Student: What is the target, and where does the antibody sit on it?

Tutor: It is an HTH bat-type domain-containing protein from Halomarina, possibly just one domain. The site spans a helix, the loop and strand that follow it, and another nearby loop.

Student: The target sequence is: MTVVGKLSVRAEAFDLGRALVAQGVRFELERTVQCDSPLSLWVWTNDTGDYLDRVHERTTVTLDVVDHVDGGVLCTVARDPEASGPSLFDLFADAGMTILAGGGDDERWSFEVRAENRGDVDRFQRTATDHGIDVTVEGVQRLSGPATIQSALTDCQRQTLVAAYEGGYYDTPRRATLADFGEQFDITPRAVSQRLRRGVGNLVEATLIVE

The starting antibody Fv is: VH: DVQLQESGPSLVKPSQTLSLTCSVTGDSISSARWSWIRKFPGNRLEYMGYVFLSDATGYNPSLKSRISITRDTSKNQYYLDLNSVTTEDTATYYCANGRGRYWGQGTLVTVSA VL: DIVLTQSPATLSVTPGNSVSLSCRASQSVNFNLHWYQQKSHESPRLLIKYAFLLSSGIPSRFRGRGRGTRFRLSINSVETEDFGMYFCQQFHSLSRTFGGGTKLEIK

Here is the predicted structure of the unmutated complex.
């Protein structure tokens, strides 16, 4: 049963939040249309140049400006690839959750996420705690109406399953390997395997399991 | 209020190591990026590299085999070492903060026999 | 390596007139471009950050625009203190390449 979770986390509880904290700044996530695209973030503040300078001078985070309006800049977020442990956003993805909306300020970040069920939200919260990130679940609500096949899969799961089918991964004998898709999607073969397993599980639940 | 000052020799012989010091006042070097830039005769500027948290560095690929940028947070100074210099390394050397807001006055280093 | 080409190499102008300086990158640098002014015997002075953001303390007659590979620095109503060298710098790559400069001189 698909649910929408409302989550919050203190800005100082996760690496990106700590790096971006400053008085008078607000953030809004922007959706990307591509799987595994860089995180895109609107930054709203009175002096965007000064803010960007402080972030780039004092942290390992890079905010690459890709657009701007009065009072705000749209940035892609790059972080040190040598950083230890998964980011908060990696944890969302690993839990199979889709971020529907997100943003924050110098005190807290809030997220609205879609998950397969309440248990996944609870598991995410436990995983985040294991990585030292204290996430508050503000609420969980069921989506009304039946899920479609498209709503049962994340965009990344759908793209990867389609690529695997068309590439012959499901043929006997196989015409492709996990490594081929890892190269195509710029992720590890293990990440491809995990994505395919979750996608198939979601399809089985959505199409074959009747209750 | 942030001020940077280069110091070191004005003359270096070929094949030696060019060593410069940047002294910073008005800010702590321990929590920010600090850069070296040089200006050749003929007004050509070249970014050399930076030093940052945990002594992490980023160098211009053209210099990577010869350059070392280090820091001493107790003295609030950071350093440039450029190995195996030639006459083509004759330039005015500047220290600057990572985003180029604050610059030192520059020091001319001549490489000649 | 990302090459920045500035044009013209020299621009002669009568004070009070407006000018526009060009910087072209060999590949996209998005908005990762600064403009500097350098007068004789002085250190570079940061004028424009991120292609379009005016640096603190810089007069509003300076204006930057552009993205990707084509950038311009405009000076509206040039004043006598504006004469000198102007450089663009990309910071998209570790080389953080500078342009060759444009000399703005009195006509």

How should I read the results?

Tutor: Every structure and outcome here is computed rather than measured, however believable it seems. Numbering runs sequentially along each chain, not by an antibody scheme. Each design is compared with the parent, the best so far.

Student: What does heavy-chain R33K do in CDR-H1?

Tutor: The design ranks about level, so the parent stays. Lysine keeps arginine's hydrogen bond to the backbone of target His56 and adds a backbone link to Glu57. Elsewhere, new bonds to target Asp64 may offset a lost salt bridge to Asp53.

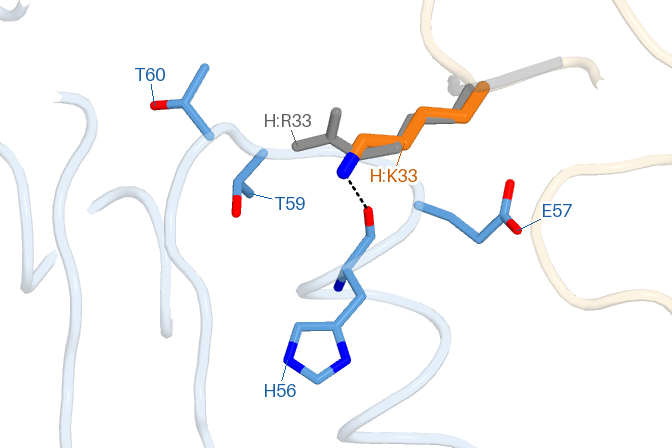
Heavy-chain R33K, with the old side chain gray, the new one orange, and target His56, Glu57, Thr59 and Thr60 blue. The close-ups each come from a single predicted structure, whose polar contacts are dashed; a bond that most other predictions lack is treated as absent in the text.

Student: And light-chain F52H, in CDR-L2?

Tutor: It ranks far lower and is dropped. Phenylalanine rests against target Val65 and His68, whereas with histidine the complex cannot be placed reliably. A smaller, more polar ring probably suits this patch poorly.

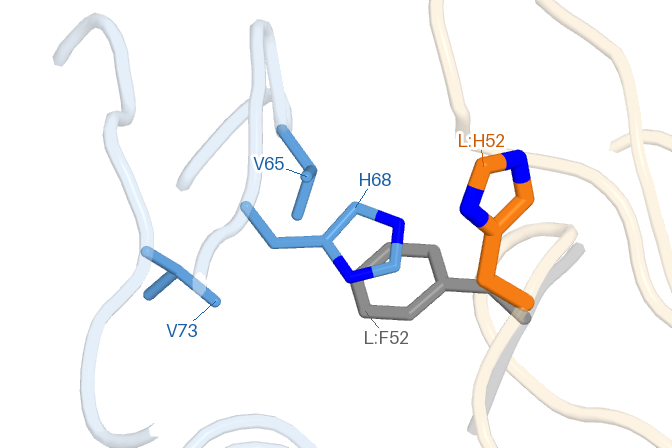
Light-chain F52H with target Val65, His68 and Val73.

Student: What about light-chain F31W, in CDR-L1?

Tutor: By the model, it is much less likely to bind. The parent's phenylalanine lies along the target strand from Val65 to His68. Tryptophan may be too bulky there, though its pose is too uncertain to tell.

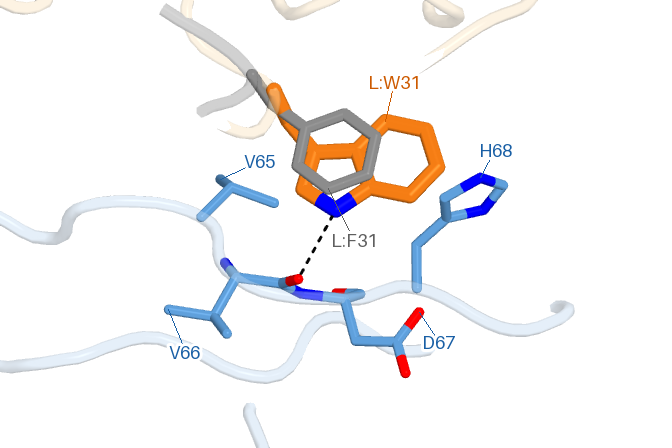
Light-chain F31W with target Val65 through His68.

Student: How does light-chain Y50E fare in CDR-L2?

Tutor: The modelled interface deteriorates sharply. Tyrosine touches target Leu52 and His56 and hydrogen-bonds to the latter. Glutamate yields no trustworthy pose, perhaps because it removes the ring and brings negative charge near target Asp53.

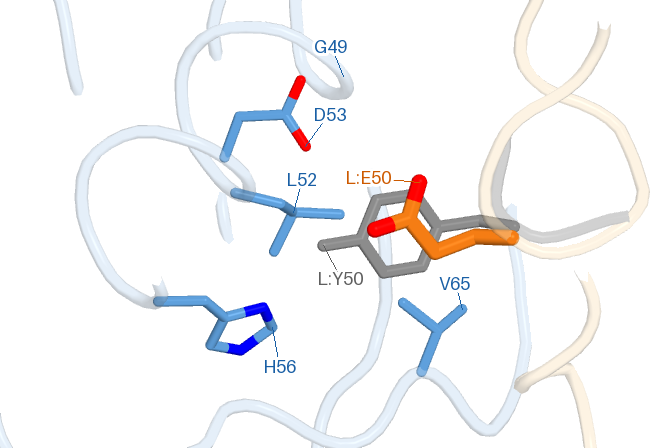
Light-chain Y50E laid onto the parent's pose, with target Gly49, Leu52, Asp53, His56 and Val65.

Student: What happens with light-chain F52W?

Tutor: It is predicted to boost binding and becomes the parent. Tryptophan keeps the contacts with target Val65 and His68 and reaches Thr48 and Val73. Its broader ring seems to cover the patch more fully.

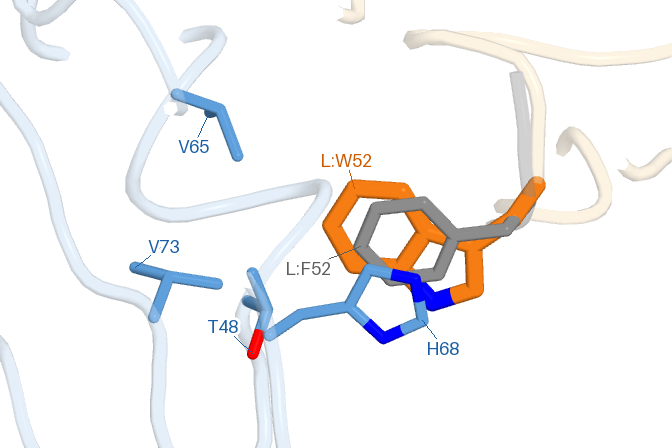
Light-chain F52W with target Thr48, Val65, His68 and Val73.

Student: And heavy-chain F52L, in CDR-H2?

Tutor: This ranks higher and is carried forward. Phenylalanine touches target Arg58, Thr59 and Thr60, but leucine only Thr60. Heavy-chain Asp27 and Ser31 release target Arg58, while heavy-chain Ala32 settles against both threonines and forms a backbone hydrogen bond with target Glu57. The smaller side chain may let CDR-H1 sit closer to this loop.

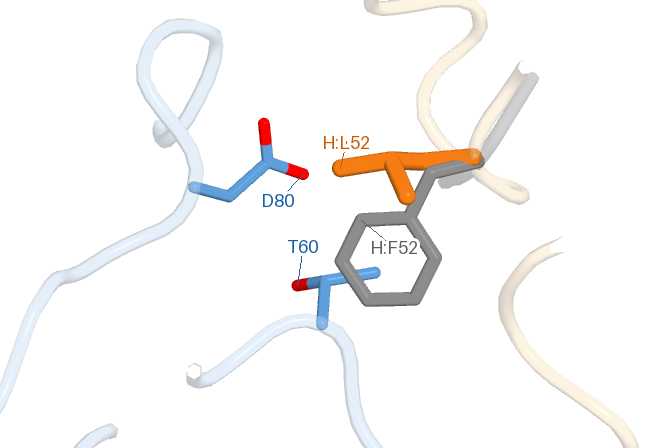
Heavy-chain F52L, the old binder laid onto the new pose, with target Thr60 and Asp80.

Student: What does light-chain W52F do in this parent?

Tutor: The reversal ranks lower, so tryptophan stays. Phenylalanine retains target His68 but loses Thr48 and Val65, which supports the idea that ring area matters here.

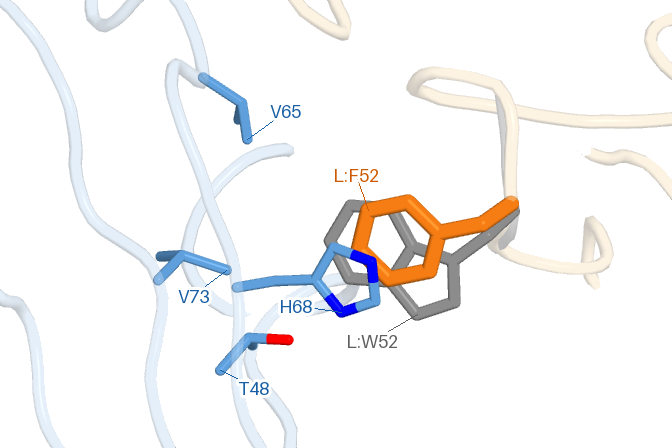
Light-chain W52F with target Thr48, Val65, His68 and Val73.

Student: What about light-chain N30H and S93Q together?

Tutor: The modelled interface improves, and both pass into the parent. In CDR-L1, histidine touches target Val66 as asparagine does. In CDR-L3, serine has no lasting contact, while Gln93 makes a backbone hydrogen bond to target Asp64. Heavy-chain Arg33 also comes against target His56. Since the edits arrive together, neither can take the credit alone.

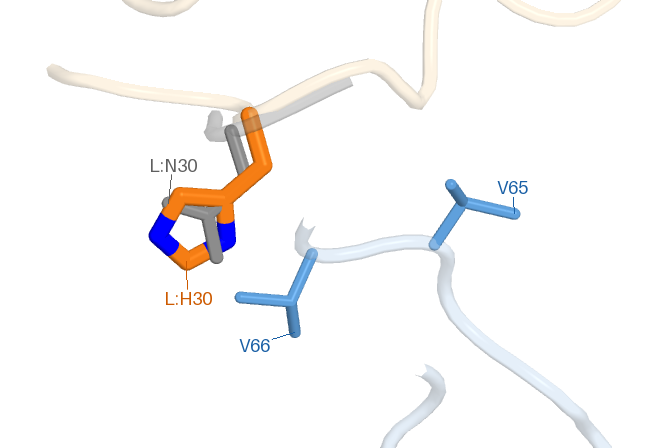
Light-chain N30H with target Val65 and Val66.

Student: How does heavy-chain R33K fare on this background?

Tutor: It ranks far lower. Arginine now hydrogen-bonds to the backbone of target His56, Thr59 and Val61 and to Thr62, and leans on His56 and Thr60. Lysine merely grazes Thr62, and heavy-chain Arg101 loses its salt bridge to target Glu57. The swap probably mattered little earlier because arginine had yet to form this network, which its branched, donor-rich tip suits.

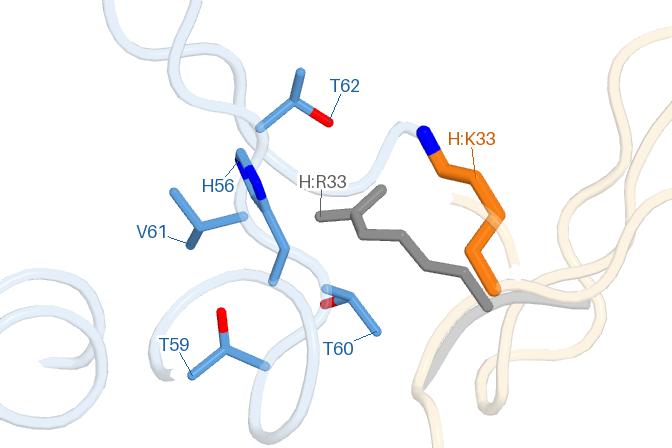
Heavy-chain R33K with target His56 and Thr59 through Thr62.

Student: And light-chain F31Y?

Tutor: Predicted binding is essentially unchanged, and phenylalanine stays. Both rings lie along target Val65 to His68, with the same backbone hydrogen bond to Val65. The hydroxyl appears tolerated but unused.

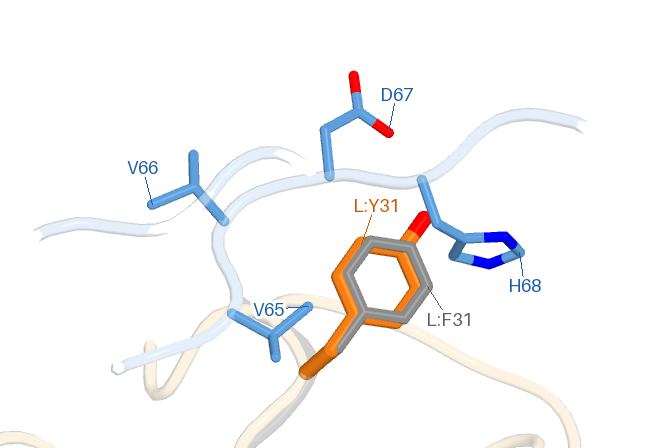
Light-chain F31Y with target Val65 through His68.

Student: What comes of heavy-chain A32I, in CDR-H1?

Tutor: It is predicted to diminish binding. Isoleucine keeps alanine's contacts with target Glu57 and Thr59 and adds Arg58 and Thr60. However, neighbouring heavy-chain Arg33 loses its bond to Thr59 and its packing against His56 and Thr60. The extra bulk seems to disturb a more valuable residue.

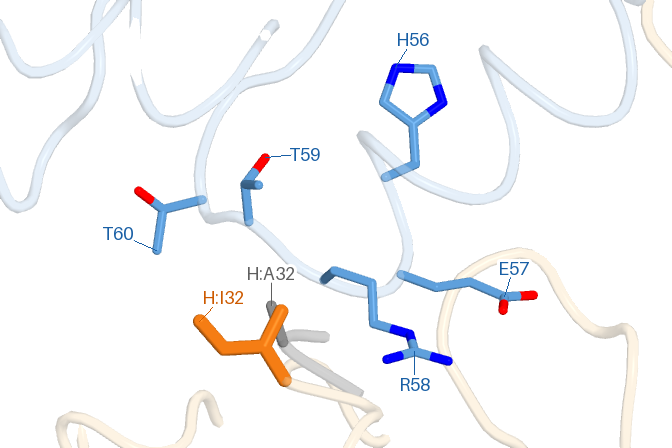
Heavy-chain A32I with target His56 through Thr60.

Student: What about light-chain S95L, in CDR-L3?

Tutor: The design ranks far lower, although neither residue holds a stable contact with the target. Heavy-chain Ala32 and Leu52 lose their hold around the target loop, and heavy-chain Asp27 regains target Arg58 but nears the like-charged Glu57. The effect looks indirect, and the contacts do not reveal its cause.

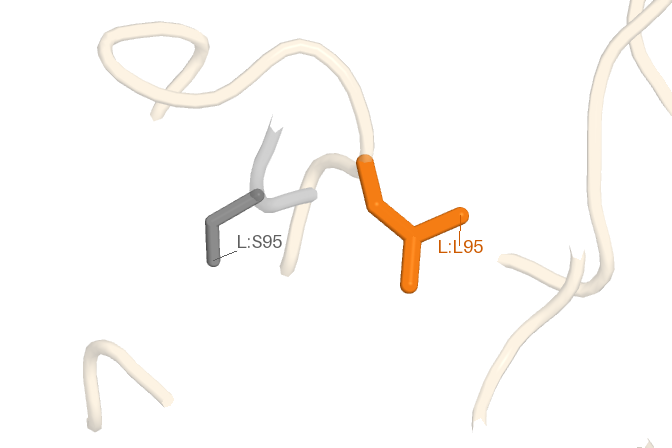
Light-chain S95L, the old binder laid onto the new pose, with no target residue close enough to draw.

Student: And light-chain L94G, next door?

Tutor: It ranks about the same, leaving the parent in place. Neither leucine nor glycine engages the target steadily, so this side chain seems dispensable.

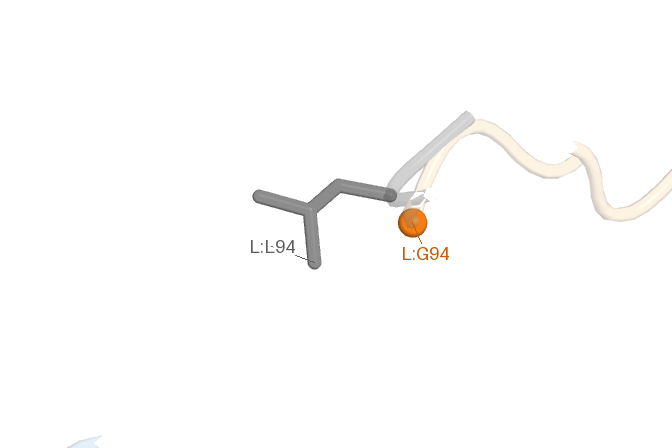
Light-chain L94G, with no target residue close enough to draw.

Student: How does heavy-chain A56N do in CDR-H2?

Tutor: The model makes it less likely to bind. Alanine nestles against target Pro81 and Glu82; asparagine keeps Glu82 and trades Pro81 for a hydrogen bond to Asp80. Heavy-chain Ala32 loses target Glu57 and Thr59 as CDR-H1 returns to Arg58. The new bond apparently does not repay that shift.

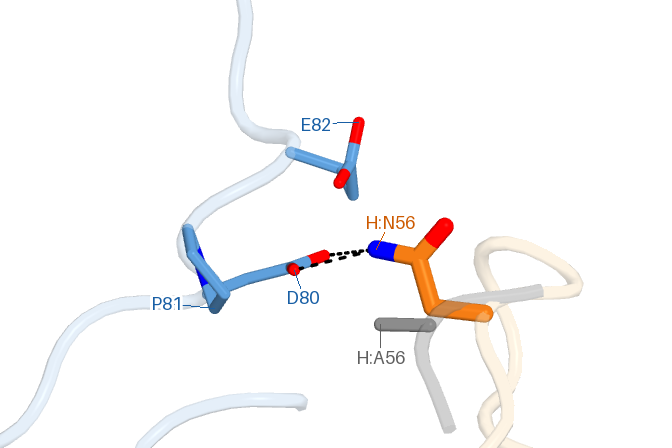
Heavy-chain A56N with target Asp80, Pro81 and Glu82.

Student: And heavy-chain S54H, in the same loop?

Tutor: The modelled interface deteriorates. Serine hydrogen-bonds to target Asp80, while histidine finds no lasting partner, and heavy-chain Ala32 again loses target Glu57 and Thr59. A short hydroxyl side chain probably fits where a ring does not.

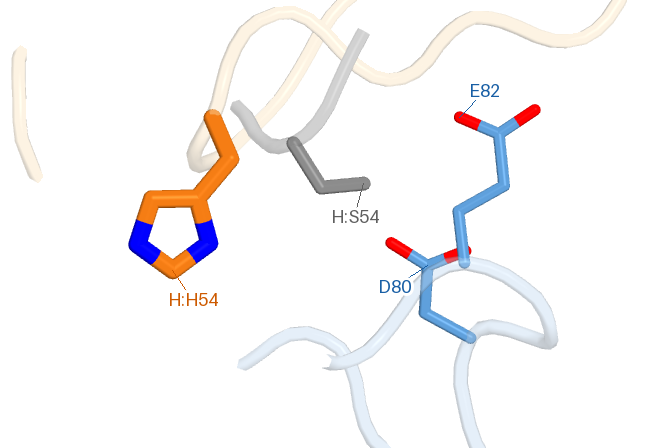
Heavy-chain S54H with target Asp80 and Glu82.

Student: Which design is best overall?

Tutor: The one combining heavy-chain F52L with light-chain N30H, F52W and S93Q. It ranks far higher than the start, and its interface is predicted with confidence.

Its sequence is: VH: DVQLQESGPSLVKPSQTLSLTCSVTGDSISSARWSWIRKFPGNRLEYMGYVLLSDATGYNPSLKSRISITRDTSKNQYYLDLNSVTTEDTATYYCANGRGRYWGQGTLVTVSA VL: DIVLTQSPATLSVTPGNSVSLSCRASQSVHFNLHWYQQKSHESPRLLIKYAWLLSSGIPSRFRGRGRGTRFRLSINSVETEDFGMYFCQQFHQLSRTFGGGTKLEIK

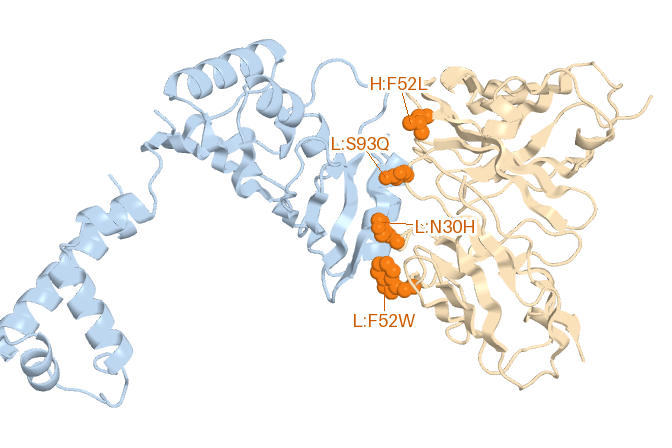
The final complex, with the target pale blue, the binder pale orange, and side chains that differ from the start as orange spheres.

Student: So what does this target want from a binder?

Tutor: The predictions favor light-chain aromatics of the appropriate size: phenylalanine or tyrosine at 31 along the target strand, tryptophan at 52 against target Val65 and His68, and tyrosine at 50 by target Leu52 and His56. Light-chain His30 and Gln93 are favored as a pair.

On the heavy chain, they favor Arg33 bonding along the target loop, with small Ala32 beside it and leucine rather than phenylalanine at 52. Compact Ser54 and Ala56 suit the target's Asp80 to Glu82. Heavy-chain Arg101 and light-chain Lys49 and Arg67 form salt bridges with the target's acidic residues, though no edit tests them.

The predictions disfavor tryptophan at light-chain 31, glutamate at 50, histidine at 52 and leucine at 95. On the heavy chain, they argue against lysine at 33 once the arginine network has formed, and against the larger side chains tried at 32, 54 and 56, even when these add contacts.